How can a nanobody grip a surface crowded with charged side chains? At this site on a predicted transcriptional regulator from Budvicia aquatica, arginines, lysines and glutamates mingle with aromatic and other nonpolar residues across helices and loops. Any polar group that a binder buries gives up water and needs a new partner.

Target sequence: MVRCYLSRMMGERKLKIADVSRATKLPRSTITMLYKETAAQVDFSVVEKLCHYFECHIGDLFEYQRTPSHEQWIREKGRKVTKKLGYWTMHGD

Starting nanobody: DVQLQASGGGSVQAGGSLRLSCVASQNISEIDTLGWYRQVPGSQRERVALILGELITYAGSVEGRFTISRDNAKNSIYLQMNNLKPEDSAVYYCRAFDGDIYWGQGTQVTVSS

Co-folded model of the target and the binder:
Amino acid sequence: MVRCYLSRMMGERKLKIADVSRATKLPRSTITMLYKETAAQVDFSVVEKLCHYFECHIGDLFEYQRTPSHEQWIREKGRKVTKKLGYWTMHGD
Amino acid sequence: DVQLQASGGGSVQAGGSLRLSCVASQNISEIDTLGWYRQVPGSQRERVALILGELITYAGSVEGRFTISRDNAKNSIYLQMNNLKPEDSAVYYCRAFDGDIYWGQGTQVTVSS
């Protein structure tokens, strides 16, 4: 999943949603959805304004995290595929 | 567009004081984020002092010595620099952010020991 760290960055600086909205000229609803991590999408222009405001890189705001369940599923799928083709992969191909 | 004109730089001995001024071409009362930055040749521009709405922050190296302020009636931002040190020597820039970044031209501050 994609994590948004806006709430943490705001807390570190003692900023409220209204403060960020006012400074960036972005709608309060936009800031709220990012703060609560309920946004399904974000415009690049919004990301740019936030990076300007916080003087940070996009990677400071967003991170792709593989959940333990997601990583376990990929690992298990890999093992199931390997088991079906096991003599090929076990022989070091 | 916000045009910014910085002034008040100069040469001063260590322990002295200077006041930098930055005059905006437009009304700054609606601008929430205003600040001063400085740059030594060969280095990146660094934050010195910011007004973030009601909050004011300073770089650790200048805290207690520098004071940022604004006067909306004069469309101006100030940086009062007290107890200046040689390491404060730099070109100082004012900045406004209203969703877009606007820079003033620099003013040179030189502090001799």

All structures and binding effects here come from computation rather than measurement. Numbering is sequential along each chain and follows no antibody scheme. Each candidate makes substitutions in the binder and is compared with the best design so far.

Q: What do L52I and L55R, both in CDR2, do to binding?

A: They weaken predicted binding. Neither this candidate nor the starting nanobody can be placed reliably on the target, so no contacts explain the difference. The starting design stays.

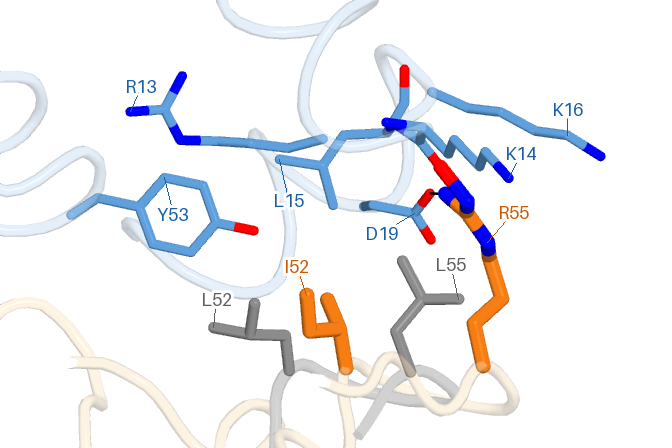
L52I and L55R near target Arg13, Lys14, Leu15 and Tyr53, with old side chains gray, new ones orange and target residues blue. These views use one predicted model apiece and draw its polar contacts as dashes; the text goes by what most predictions agree on, which may be fewer bonds.

Q: Could L55R, paired with I101L in CDR3, give the binder a tighter hold?

A: Yes, a tighter hold is predicted. A defined binding position emerges, in which binder Arg55 hydrogen-bonds to the backbone of target Arg13 and binder Leu101 rests against target His52. Anchoring from two loops may be what helps. Both substitutions carry forward.

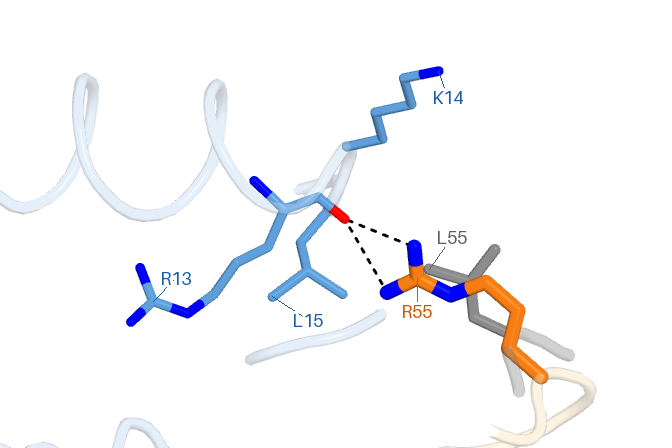
L55R beside target Arg13, Lys14 and Leu15.

Q: How would binding shift if the binder took on L52S in CDR2 and D98S in CDR3?

A: It is predicted to weaken greatly. Binder Leu52 only grazes target Tyr53, and binder Asp98 only brushes target Ala23 and Lys25. Such faint contacts do not explain why the candidate loses its defined position.

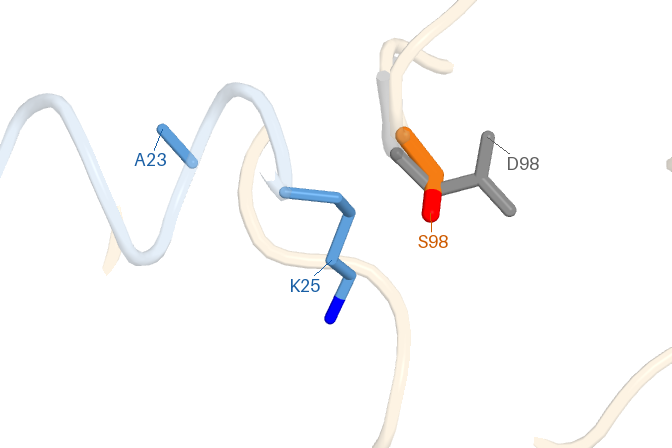
D98S overlaid on the earlier pose, near target Ala23 and Lys25.

Q: So if I introduce D32Q in CDR1 along with D98Q, does binding go down?

A: Yes, predicted binding drops. Binder Asp32 forms a salt bridge with target Arg22 and lies against target Ala23. Neutral glutamine cannot keep that charge pairing, which may contribute, but the candidate's placement is uncertain and position 98 changes too.

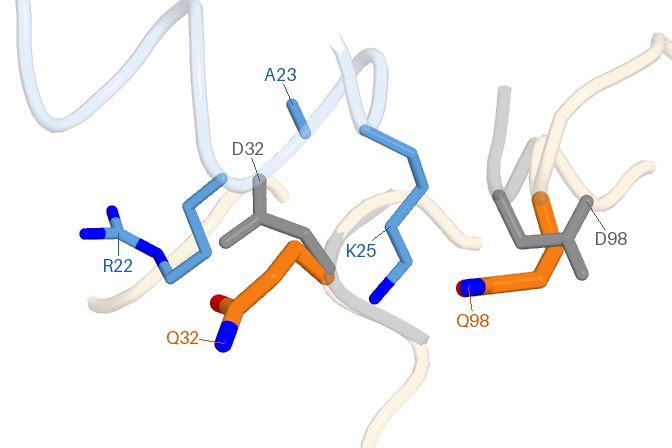
D32Q and D98Q overlaid on the earlier pose, near target Arg22, Ala23 and Lys25.

Q: What do D98H and L101I, both in CDR3, do to binding?

A: They weaken computed binding and leave the pose unsettled. Isoleucine branches closer to the backbone than leucine and may fit less well against target His52, although the new histidine could also be responsible.

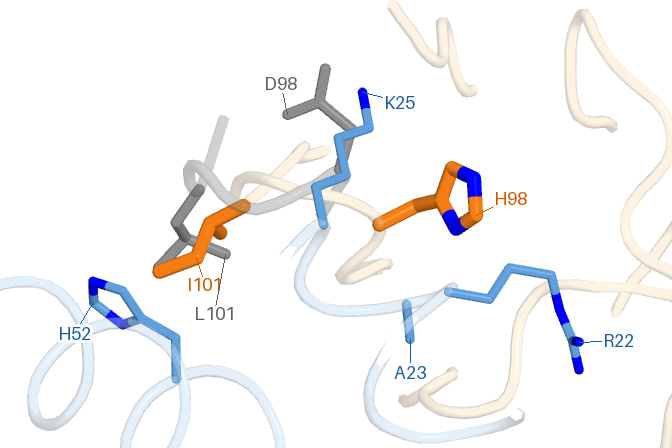
D98H and L101I with target Arg22, Ala23, Lys25 and His52.

Q: Could L52Y in CDR2 and F97L in CDR3 tighten the hold?

A: No, the modelled hold is far looser, with no dependable placement. Binder Phe97 nestles among target Ala23, Thr24, Lys49, His52 and Tyr53. Leucine probably cannot cover as much surface as that ring, and tyrosine may be too bulky at binder position 52.

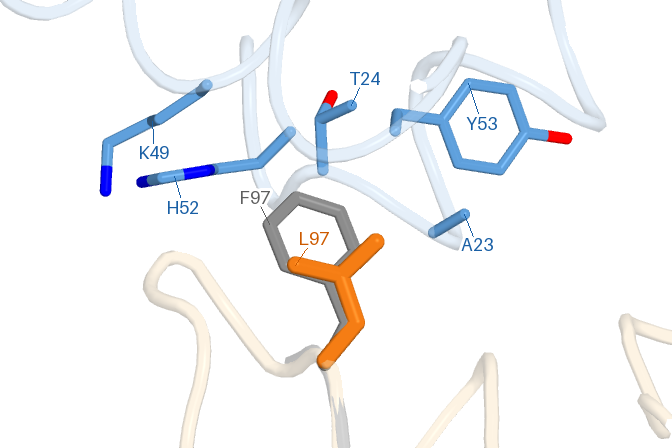
F97L overlaid on the earlier pose, among target Thr24, Lys49, His52 and Tyr53.

Q: How would binding shift with F97Y and G99S in CDR3?

A: It is expected to weaken sharply. The backbone of binder Gly99 hydrogen-bonds to target Lys49 and to the backbone of target Ala23, a close approach that may leave no room for a side chain. Tyrosine might also bury an unpaired hydroxyl. Without a trustworthy new pose, both ideas remain inferences.

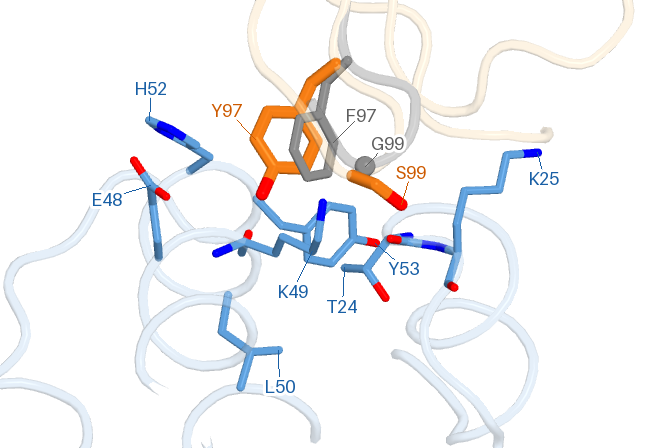
F97Y and G99S overlaid on the earlier pose, near target Thr24, Lys49, His52 and Tyr53.

Q: So if I introduce L52I and D98W, does binding go down?

A: No, predicted binding goes up. Two marginal positions now engage: binder Ile52 presses against target Arg13 and Phe54, while binder Trp98 spreads across target Arg22, Ala23 and Lys25. A broad ring plausibly suits the hydrocarbon stems of arginine and lysine.

The surroundings adjust too. Binder Glu30 takes over the salt bridge to target Arg22 from binder Asp32, which leaves target Ala23 to meet target Leu15 and hydrogen-bond to target Tyr53. Binder Arg55 loses its hydrogen bond to the target backbone. Both substitutions carry forward, with the credit undivided.

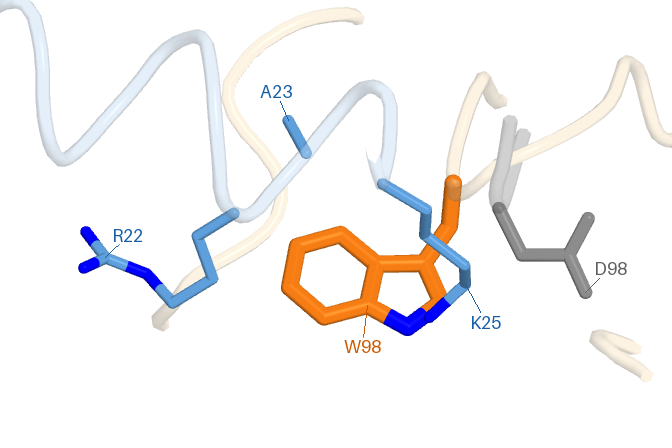
D98W beside target Arg22, Ala23 and Lys25.

Q: What do E54D in CDR2 and R95G in CDR3 do to binding?

A: They greatly weaken predicted binding, and no clear pose remains. Binder Arg95 forms a salt bridge with target Glu55 and hydrogen-bonds to the backbone of target His52, so removing its side chain is probably costly. Shortening binder Glu54 may also disturb its contact with target Lys14 and its backbone hydrogen bond to target Arg13.

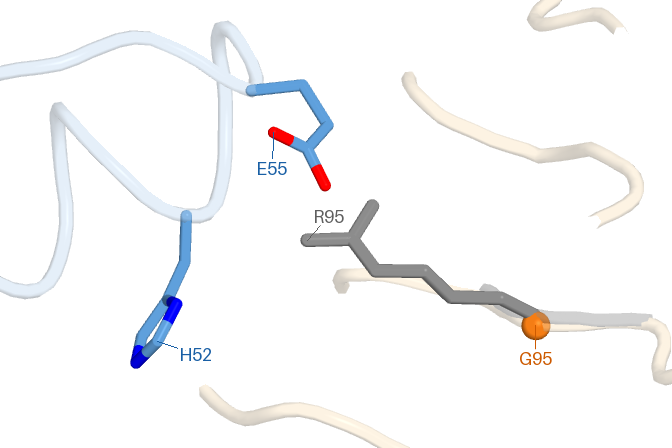
R95G overlaid on the earlier pose, near target His52 and Glu55.

Q: Could R95T and W98Y give a tighter hold?

A: No, the computed hold is much looser and the placement doubtful. Threonine lacks the charge and reach that arginine offers target Glu55, and tyrosine presents a smaller face than tryptophan. Either loss could matter.

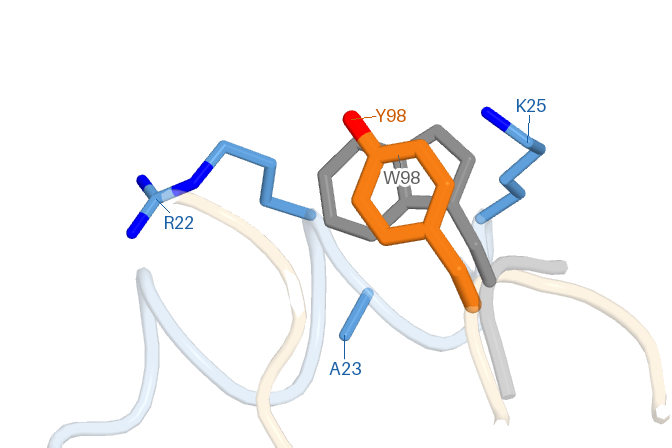
W98Y overlaid on the earlier pose, near target Arg22, Ala23 and Lys25.

Q: How would binding shift if the binder took on R55T and G99I?

A: It is predicted to fall steeply, with no settled pose. In the best design so far, binder Arg55 pairs with target Glu12 while lying against the like-charged target Arg13. Threonine cannot make that salt bridge, and isoleucine may crowd the backbone contacts of binder position 99.

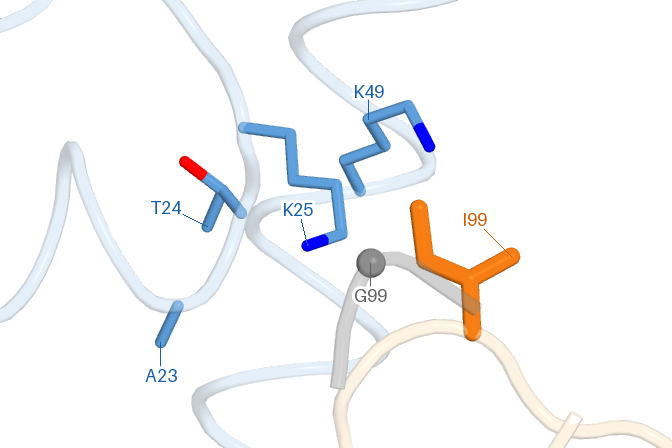
G99I overlaid on the earlier pose, near target Ala23, Thr24, Lys25 and Lys49.

Q: So if I introduce G53M and E54L in CDR2, does binding go down?

A: Yes, modelled binding drops a long way. Binder Met53 reaches target Leu15 and Asp19, where glycine made little contact, and binder Ile52 picks up target Tyr53. However, binder Leu54 loses glutamate's contacts with target Arg13 and Lys14. The salt bridge from binder Glu30 and the hydrogen bond from binder Asp32 also vanish. Extra packing apparently cannot repay these polar losses.

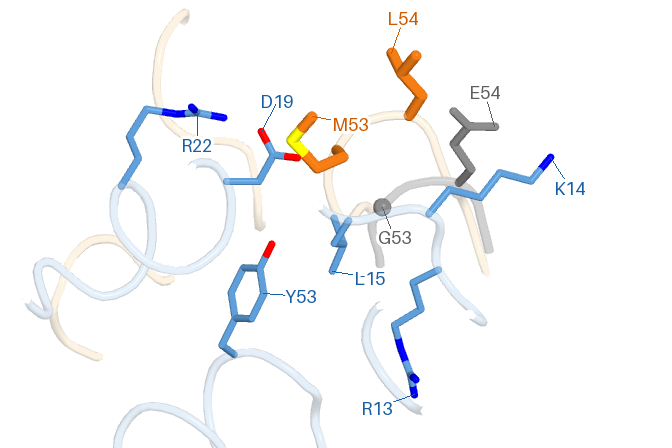
G53M and E54L with target Arg13, Lys14, Leu15 and Asp19.

Q: What do D32E and G99D do to binding?

A: They severely weaken predicted binding and leave the position uncertain. Glutamate may be too long to keep the hydrogen bond from binder Asp32 to target Tyr53. Aspartate again puts a side chain where binder Gly99 approaches the target closely.

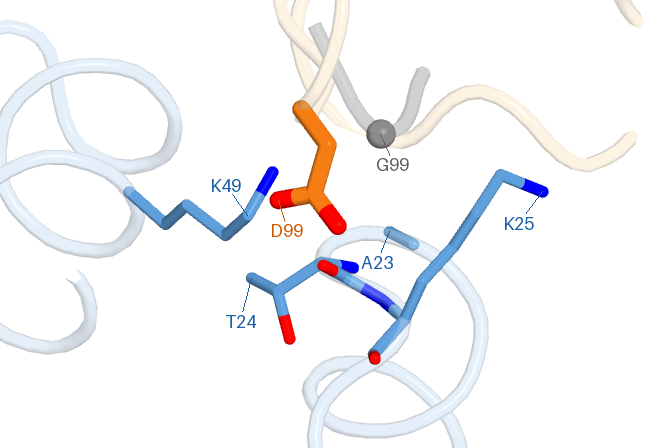
G99D overlaid on the earlier pose, near target Ala23, Thr24, Lys25 and Lys49.

Q: Could I52R and F97L strengthen the binder's grip?

A: No, a far looser grip is expected, without a reliable pose. Arginine brings positive charge to where binder Ile52 touches target Arg13 and Phe54, possibly causing repulsion. The binder also gives up its Phe97 ring, so the causes cannot be separated.

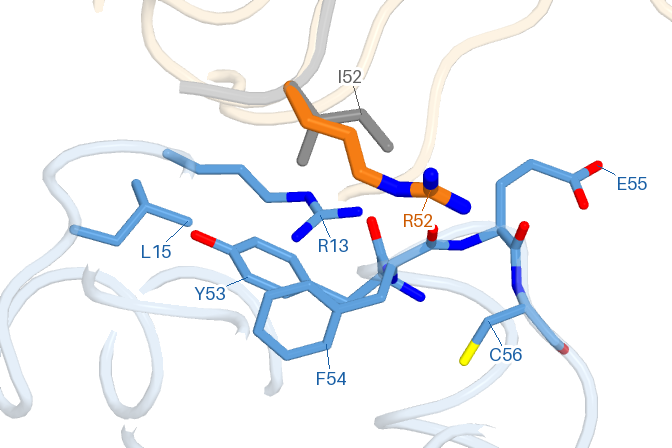
I52R overlaid on the earlier pose, near target Arg13, Tyr53, Phe54 and Glu55.

Q: How would binding shift with D32T in CDR1 and L50N in CDR2?

A: It is predicted to strengthen. Binder Thr32 keeps aspartate's contacts with target Leu15 and Tyr53, hydrogen bond included, without carrying a charge. Binder Asn50 adds a hydrogen bond to target Glu55, which leucine merely touched. Binder Ile52 now reaches that glutamate too, and binder Glu54 gains a salt bridge with target Lys14. Better-matched polarity is a plausible reason, and both substitutions carry forward.

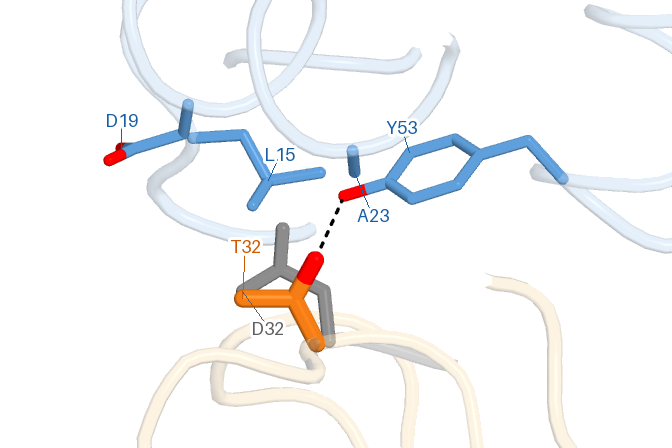
D32T with target Leu15, Asp19, Ala23 and Tyr53.

Q: So if I introduce N50E and R55Q, does binding go down?

A: Yes, computed binding drops sharply. Binder Glu50 sits against target Glu55 without a hydrogen bond, and the two acids probably repel. Binder Tyr37 and Ile52 lose their packing there. Binder Gln55 hydrogen-bonds to target Arg13 but forfeits the salt bridge with target Glu12.

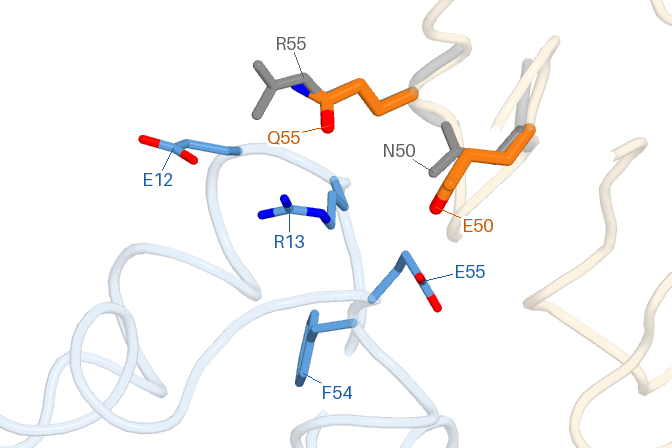
N50E and R55Q with target Glu12, Arg13, Phe54 and Glu55.

The best design overall carries D32T, L50N, L52I, L55R, D98W and I101L. It is predicted to bind far better than the start, through a confidently modelled interface.

Final sequence: DVQLQASGGGSVQAGGSLRLSCVASQNISEITTLGWYRQVPGSQRERVANIIGERITYAGSVEGRFTISRDNAKNSIYLQMNNLKPEDSAVYYCRAFWGDLYWGQGTQVTVSS

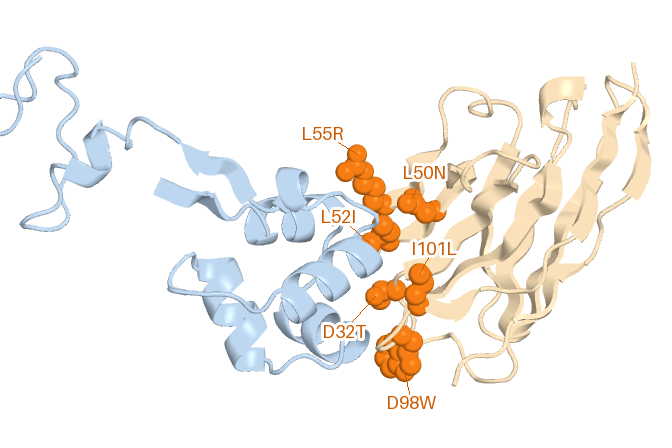
The final complex, with the target pale blue, the binder pale orange and side chains that differ from the start as orange spheres.

What does this target want? In the binder's CDR3, the predictions favor aromatic Phe97 against target His52 and Tyr53, a broad Trp98 over target Arg22, Ala23 and Lys25, Gly99 for close backbone bonding, and nonpolar Leu101 beside target His52. In CDR2, they favor nonpolar Ile52 against target Phe54.

They also favor matched polar partners. Binder Glu30, Glu54, Arg55 and Arg95 pair with target Arg22, Lys14, Glu12 and Glu55, respectively. Binder Asn50 and framework Tyr37 hydrogen-bond to target Glu55, while the binder's small Thr32 and Thr33 do so to target Tyr53.

Because the substitutions come in pairs, individual preferences are inferred. Within that limit, the predictions argue against giving the binder a side chain at 99, replacing its Phe97 or Arg95, putting serine, tyrosine or arginine at 52, trading away its charge pairs, or setting an acid against target Glu55.